# An antibody Fv against the mouse NLRP1b CARD

A small helical domain poses an awkward chemical problem: its charged side chains and exposed backbone are comfortable in water, and a binder has to repay whatever hydration it strips away. The target here is the CARD domain of mouse NACHT, LRR and PYD domains-containing protein 1b, allele 1. All structures and binding effects below come from computation, not measurement.

Target: HFMDQHREQLVARVTSVDPLLDKLHGLVLNEESYEAVRAENTNQDKMRKLFNLSRSWSRACKDLFYQALKETHPHLVMDLLEKS

Starting Fv: VH: EVQLLESGGGLVQPGGSLRLSCAASGFTYDDYDDSWVRQAPGKGLEWVSSITDSSGSTYYADSVKGRFTISRDNSKNTLYLQMNSLRAEDTAVYYCAREYDPEGSFEKFEIVWGQGTTVTVSS VL: QAVLTQPASLSASPGASASLTCTLRSGINVGRKLIYWYQQKPGSPPQYLLRYFSDSLKQQGSGVPSRFSGSKDASANAGILLISGLQSEDEADYYCMILDINNYVFGGGTKLTVL

This is the structural model for those sequences.
Amino acid sequence: HFMDQHREQLVARVTSVDPLLDKLHGLVLNEESYEAVRAENTNQDKMRKLFNLSRSWSRACKDLFYQALKETHPHLVMDLLEKS
Amino acid sequence: EVQLLESGGGLVQPGGSLRLSCAASGFTYDDYDDSWVRQAPGKGLEWVSSITDSSGSTYYADSVKGRFTISRDNSKNTLYLQMNSLRAEDTAVYYCAREYDPEGSFEKFEIVWGQGTTVTVSS
Amino acid sequence: QAVLTQPASLSASPGASASLTCTLRSGINVGRKLIYWYQQKPGSPPQYLLRYFSDSLKQQGSGVPSRFSGSKDASANAGILLISGLQSEDEADYYCMILDINNYVFGGGTKLTVL
């Protein structure tokens, strides 16, 4: 999946993490998971926590993450698709 | 050409058990999400259970939780559904379905269905 | 109260368009759901048609004609399957499905008759 293929790049380059989490809240993240990720101190640690939670996601959940990422970081998504 | 073929259906008494198999062939990827979907005679489709490829996480409809167990043996390319404590309302054709996206990009997503196997639970 | 509601039957003429609705129950926002559509002919397993989240995030199954398309009607809280240029072979049962977190839920299905 796109998110799994690009884990390292997404951890390094996603900067608007809280807006991304807000789109995922109630979509693929329940309240407990949302709060746990949001509580991390850095963008990188938030993204690492999010990826750890994603290990149990279905493909459909990962597709919805891709949509949220495309809406919040469209140029990052476009760059990673061109390199893949 | 990809194919899924279910087997193991049959007639069983209430309270009995049955194990369904779904043999997969022609798939060249290792990253699949698999599901069981059933259809009672003259009725619509009902999702039963799913298993993710990445972690092997399993999910179940409320109507079957605690009674059914989904599993997958990748060395045999076979999906299973162990059905215990069967009830008359479990009577249905059971389909396996496989979701795959060879590029992980949303755009080449496919779902392949098997032909179904019939389970009859006589009351 | 069913999670997804589809009308039991719909009729349309050859060459016309059919608009099949999949209404989500109150409390579930169609704008936040990926809607899957399937076709099933008598005696056959279902076939995947398409999935739709938005105009920028949608996907057509391999070999599915472009006259099949998905959309959403936010005011009706519904997913829509549009079939244009109806042909006799489009007569079938049509099911919608959503992912509710990690659980899939099907609608009751619509029998489309092409008269």

Numbering runs sequentially along each chain. Binder residues are labelled heavy or light, and all others belong to the target. Each candidate is compared with the working design, the best so far.

## Heavy CDR2 and the light-chain loops

The first candidate is heavy S55D/E107L. The starting design has no reliable docked position, so the old residues have no assignable contacts. My read on the prediction: probably a gain in affinity. Heavy Asp55 rests against Arg55 and Ser56, and heavy Leu107 grazes Tyr66. An acid near an arginine and a hydrocarbon near a ring are both plausible contributors. Both edits carry forward.

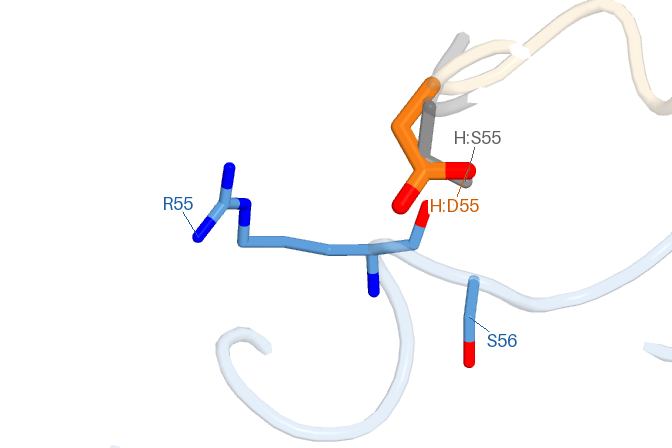
Heavy S55D beside target Arg55 and Ser56, with the old side chain gray, the new one orange and target residues blue. These views use one predicted model apiece and draw its polar contacts as dashes; only those that persist from model to model count as bonds in the text.

Light R32Y/L34Y/L99Q replaces an arginine hydrogen-bonded to the His25 backbone and two leucines that brush Ala60. The predicted outcome is a severely destabilized complex. No dependable binding arrangement remains, so the damage cannot be traced to a particular edit.

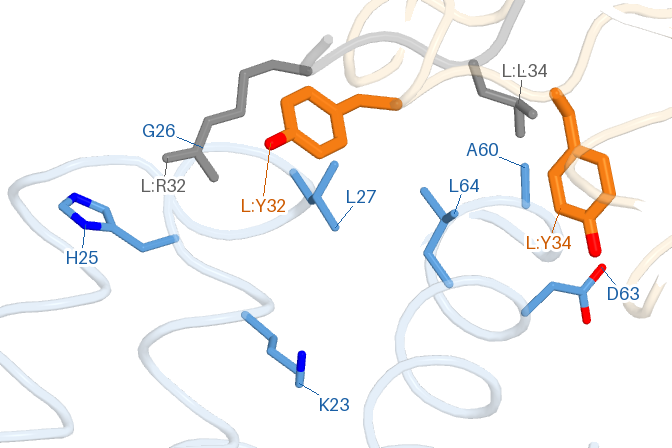
Light R32Y/L34Y near target His25, Leu27, Ala60 and Leu64.

Heavy E103D with light I101F changes two residues that lack lasting target contacts. Relative to the working design, computed binding improves. Light Phe101 lies against Gly26, Val28 and Asn30, while heavy Asp103 stays clear. The ring probably helps by covering this loop, though new backbone hydrogen bonds to Arg59 and Lys70 may contribute. Both edits are kept.

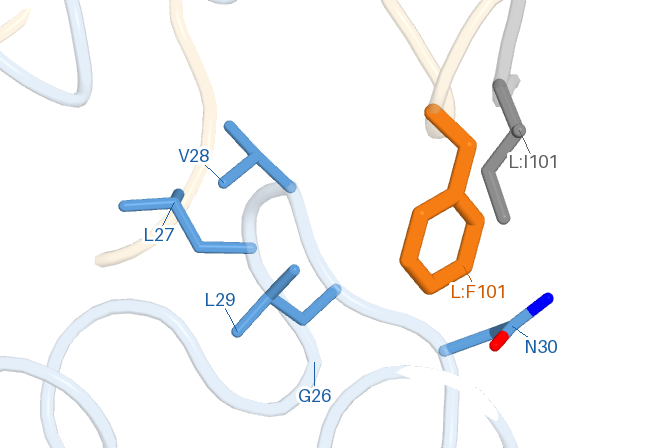
Light I101F at the target loop from Gly26 to Asn30.

In heavy S57Q with light R32I, the outgoing serine contacts Ser56, and the arginine lies along Leu27 while bonding to the Lys23 and His25 backbone. Modelled engagement of the target wanes. Heavy Gln57 still meets Ser56, but light Ile32 only skims the loop, and heavy Ser54 loses its bonds to target backbone. Either loss could explain the decline.

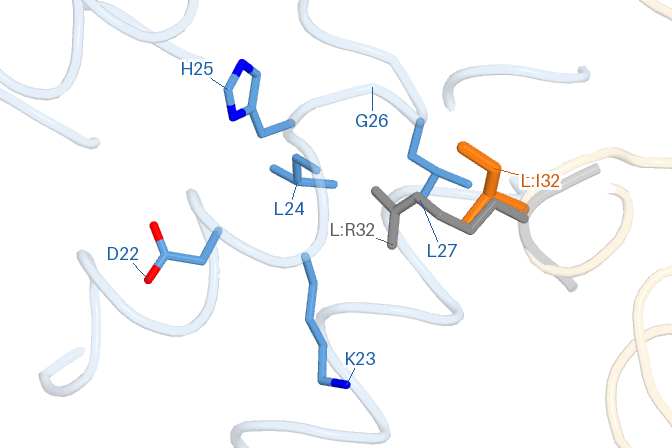
Light R32I beside target Lys23, His25, Gly26 and Leu27.

Light Y36L/S54Y/Y104V alters two tyrosines that graze Ala60 and a serine that grazes Gln67. I expect no real difference in affinity. The smaller replacements lose touch with the target, and light Tyr54 only brushes Gln67 and Glu71. These positions seem peripheral, and the edits are dropped.

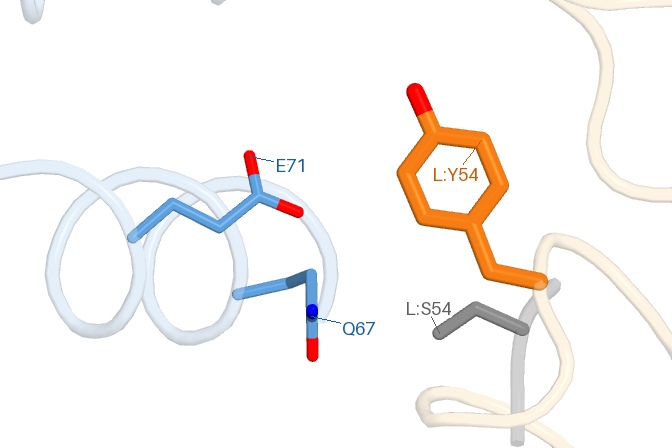
Light S54Y near target Gln67 and Glu71.

Heavy I111V with light I35M/N102H changes two isoleucines without steady contacts and an asparagine loosely touching Ser56, Ser58 and Cys61. The computed outcome is a more stable complex. Light His102 makes only glancing contact with Trp57 and Cys61, so the contacts do not explain the gain. All three edits carry forward.

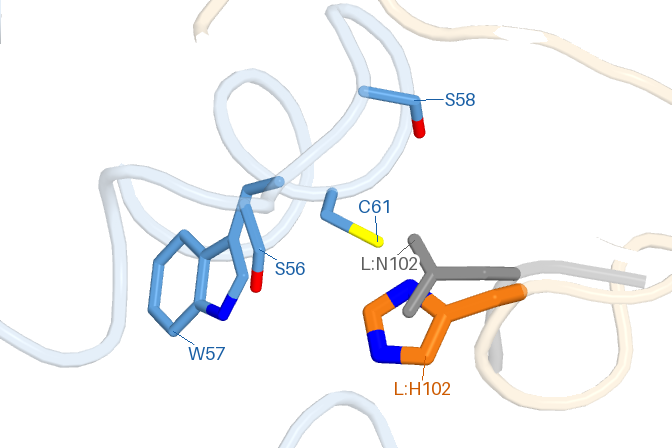
Light N102H beside target Ser56, Trp57, Ser58 and Cys61.

## Around target Arg59 and Tyr66

Heavy P102L/S105N/F109P edits CDR3 at three residues, of which only the phenylalanine reaches the target, faintly, at Arg59. Against the working design, predicted binding improves. The new residues add no contact, but heavy Asp33 settles against Arg59 and light Arg51 against Asp63, while CDR3 backbone bonds to Arg59 disappear. Relocating a proline may reshape the loop. The set is kept.

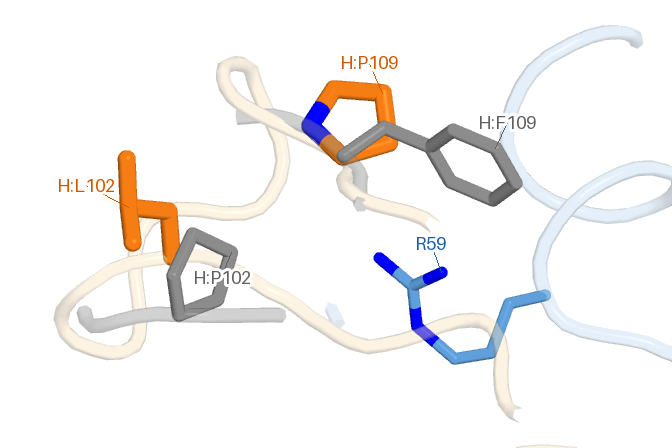
Heavy P102L/F109P with target Arg59.

Heavy D101E with light R32M/L99I involves, respectively, a salt bridge to Arg59, bonds to the Lys23 and His25 backbone, and contact with Ala60 and Cys61. Modelled engagement persists essentially unchanged. Heavy Glu101 preserves the bridge, light Ile99 only grazes Ala60, and light Met32 lies along Gly26 and Leu27, perhaps repaying the lost hydrogen bonds. The working design stands.

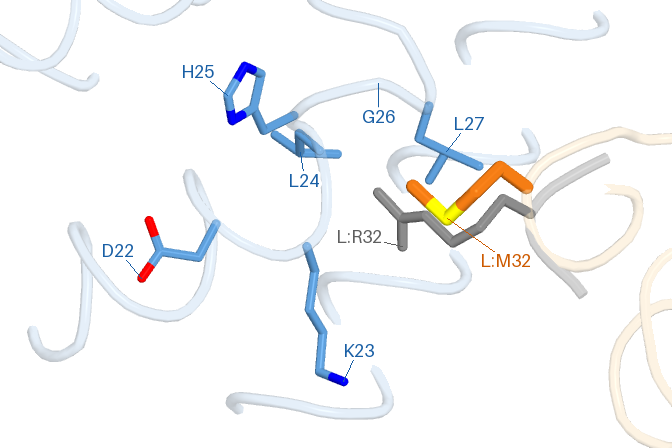
Light R32M beside target Lys23, His25, Gly26 and Leu27.

Next comes heavy F106I/L107M with light R51H. Heavy Phe106 nestles against His1, Phe2 and Tyr66, heavy Leu107 meets Tyr66, and light Arg51 forms a salt bridge with Asp63. My read on the prediction: probably a loss in affinity. Heavy Ile106 and light His51 both disengage. Heavy Met107 takes over the aromatic patch, apparently without making up for the ring and charge pair together.

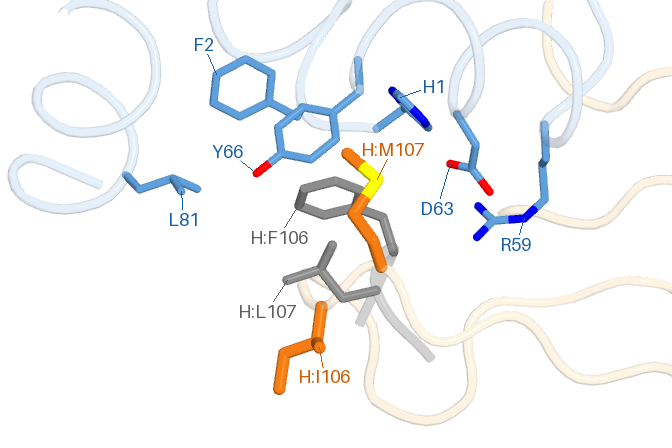
Heavy F106I/L107M near target His1, Phe2 and Tyr66.

Heavy Y32W/D33W replaces a tyrosine skimming Arg59 and an aspartate that contacts Ser58 and bonds to the Arg59 backbone. The predicted outcome leaves the complex about as stable. Heavy Trp33 retains Ser58, while heavy Trp32 finds no partner. A new salt bridge from heavy Asp31 to Lys62 may offset the lost hydrogen bonding. Neither edit is adopted.

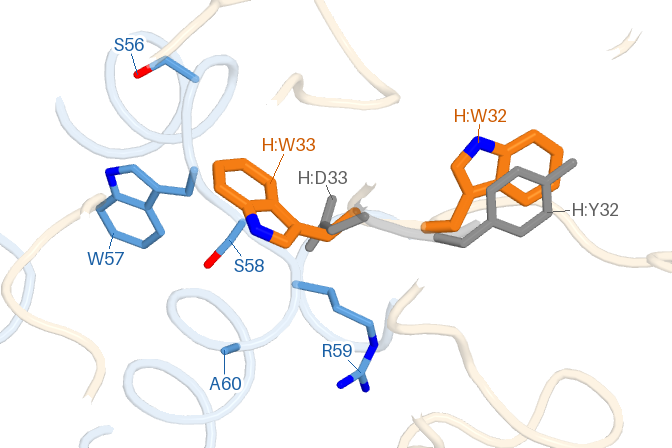
Heavy Y32W/D33W near target Ser58 and Arg59.

Heavy D33Y/F106A with light L34M changes that same aspartate, the ring on the aromatic patch, and a leucine brushing Ala60 and Leu64. Relative to the working design, computed binding deteriorates. Heavy Tyr33 keeps Ser58, light Met34 meets Leu64, and heavy Ala106 offers only a backbone bond to Arg59. Since the aspartate was replaceable in the preceding candidate, the missing ring is the likelier cause.

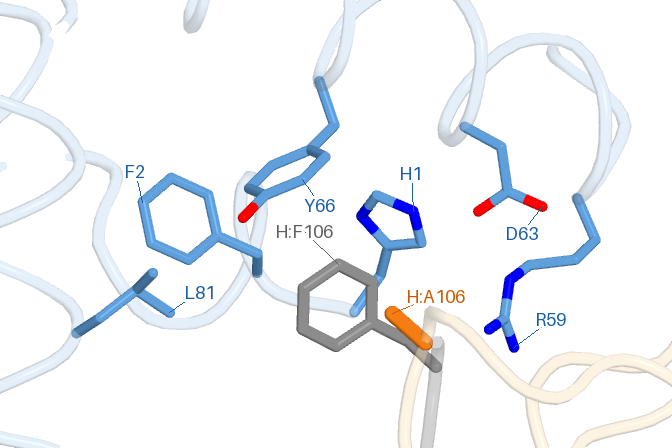
Heavy F106A near target His1, Phe2, Arg59 and Tyr66.

Heavy S54W/F106R exchanges that ring and a serine bonded to the Arg55 and Trp57 backbone. Predicted engagement wanes. Heavy Trp54 leans on Asp4 and Arg55 without those bonds, heavy Arg106 has no stable contact, and heavy Asp101 loses its bridge to Arg59. Both edits plausibly cost something.

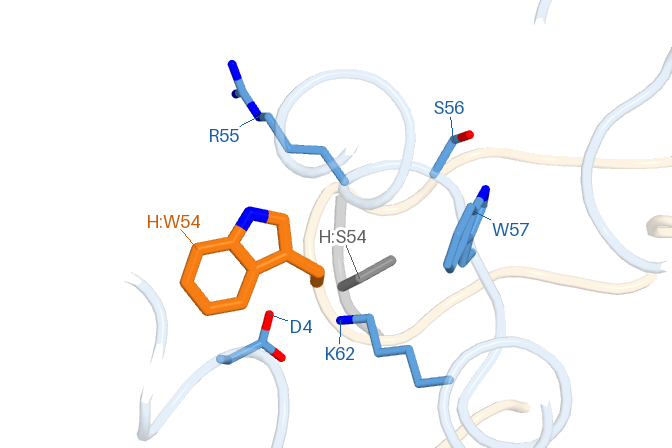
Heavy S54W beside target Asp4, Arg55 and Trp57.

Heavy D55Y/F106Y replaces the aspartate lying against Arg55 and Ser56 and adds a hydroxyl to the ring on the aromatic patch. I expect a probable loss in affinity. Heavy Tyr106 retains the patch and heavy Tyr55 bonds to Arg55, but neighbouring heavy Ser54 lets go of the target backbone. That suggests a disturbed CDR2, without clearing the hydroxyl of blame.

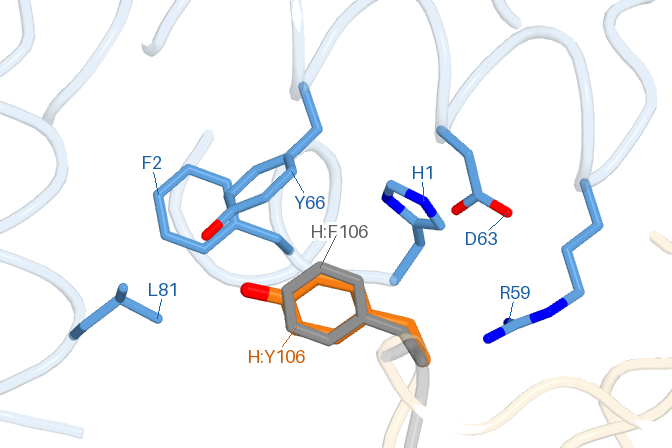
Heavy F106Y near target His1, Phe2, Arg59 and Tyr66.

## Light CDR3 and its neighbours

Light R32N/L34M/H102F edits the arginine bonded to the Lys23 and His25 backbone, the leucine grazing Ala60 and Leu64, and the histidine now resting on Trp57. The modelled outcome is a destabilized complex. Light Met34 meets Leu64, but light Asn32 and light Phe102 make only faint contacts. Asparagine, like isoleucine earlier, may be too short to hold the loop as arginine or methionine does.

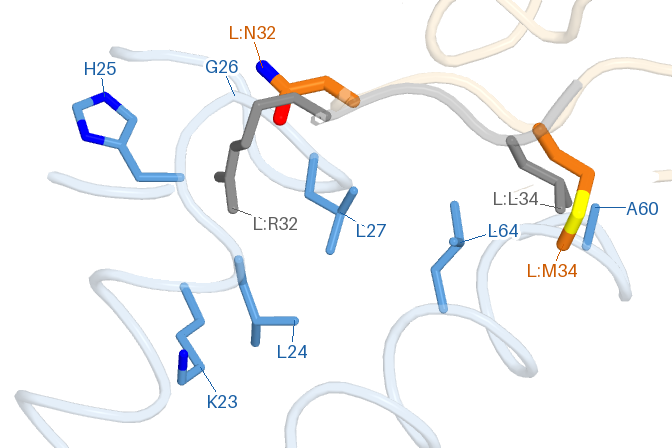
Light R32N/L34M near target Lys23, His25, Leu27 and Leu64.

Heavy D101W with light Y36I/F101M replaces an acid paired with Arg59, a tyrosine skimming Ala60, and the ring spanning Gly26 to Asn30. Against the working design, predicted binding deteriorates. Light Met101 covers the same loop, light Ile36 loses contact, and heavy Trp101 lies against His1 and Arg59. Losing the charge pair may matter, although heavy Asp53 forms a substitute, so the contacts give no clean explanation.

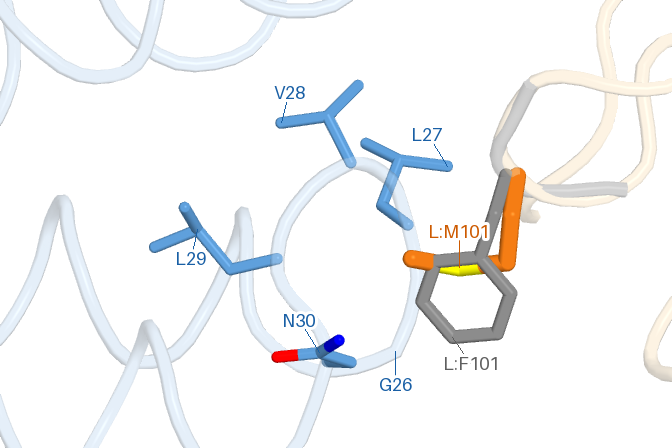
Light F101M at the target loop from Gly26 to Asn30.

Heavy D55S with light H102F changes the aspartate against Arg55 and Ser56 and the histidine against Trp57. Computed engagement stays about the same. Heavy Ser55 bonds to the Arg55 backbone, and light Phe102 contacts Trp57 and Cys61. Each appears an adequate stand-in, but neither is adopted.

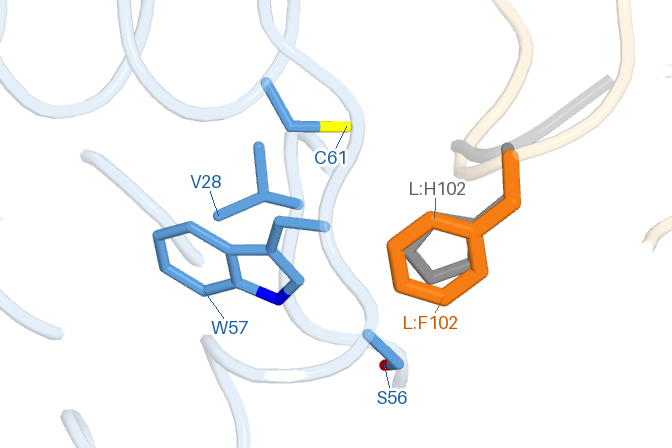
Light H102F beside target Trp57 and Cys61.

Heavy D55S with light F101I/H102N restores starting residues at positions contacting Arg55 and Ser56, the Gly26 to Asn30 loop, and Trp57. My read on the prediction: probably a slight loss in affinity. Heavy Ser55 again bonds to backbone, but light Ile101 reaches only Val28 and Asn30, and light Asn102 sits loosely. Thinner coverage by light CDR3 is the likely cost.

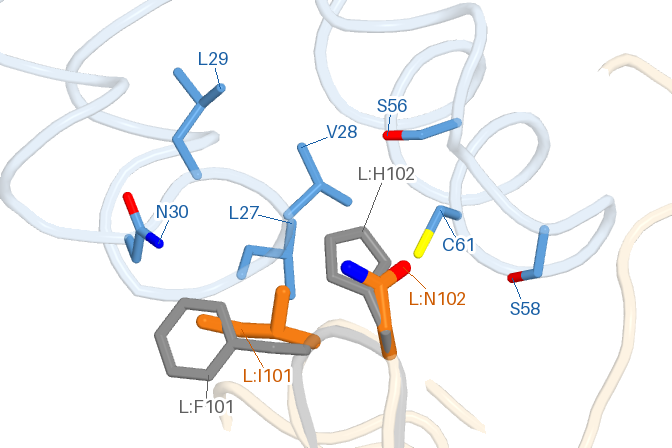
Light F101I/H102N near target Val28, Asn30, Ser56 and Cys61.

## The whole interface

The best design carries heavy S55D/P102L/E103D/S105N/E107L/F109P/I111V and light I35M/I101F/N102H. It has a confidently modelled interface and is predicted to bind far better than the start.

Final Fv: VH: EVQLLESGGGLVQPGGSLRLSCAASGFTYDDYDDSWVRQAPGKGLEWVSSITDSDGSTYYADSVKGRFTISRDNSKNTLYLQMNSLRAEDTAVYYCAREYDLDGNFLKPEVVWGQGTTVTVSS VL: QAVLTQPASLSASPGASASLTCTLRSGINVGRKLMYWYQQKPGSPPQYLLRYFSDSLKQQGSGVPSRFSGSKDASANAGILLISGLQSEDEADYYCMILDFHNYVFGGGTKLTVL

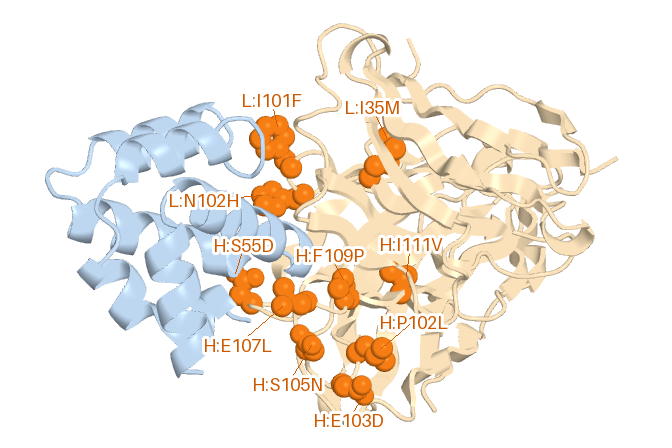
The final complex, with the target pale blue, the binder pale orange and side chains that differ from the start as orange spheres.

The predictions favor complementary charges around Arg59 and Asp63: acids at heavy 99 and 101 for the former, and light Arg51 for the latter. Either aspartate or glutamate appears to serve at heavy 101. Nearby, they favor heavy Phe106 on His1, Phe2 and Tyr66, with heavy Leu107 alongside. Every candidate replacing that phenylalanine fares worse, although each includes other edits.

Along Lys23 to Asn30, the predictions favor a broad ring at light 101 and a long side chain at light 32, either arginine for hydrogen bonds or methionine for packing. Along Arg55 to Trp57, they favor small polar residues, serine at heavy 54 and aspartate or serine at heavy 55, with a ring at light 102 beside Trp57.

They disfavor bulky aromatics at heavy 54, 55 and 101, short side chains at light 32, histidine at light 51, and especially the combination light R32Y/L34Y/L99Q. Because edits come in groups, these preferences are inferences, and some predicted gains accompany edits that make almost no contact with the target.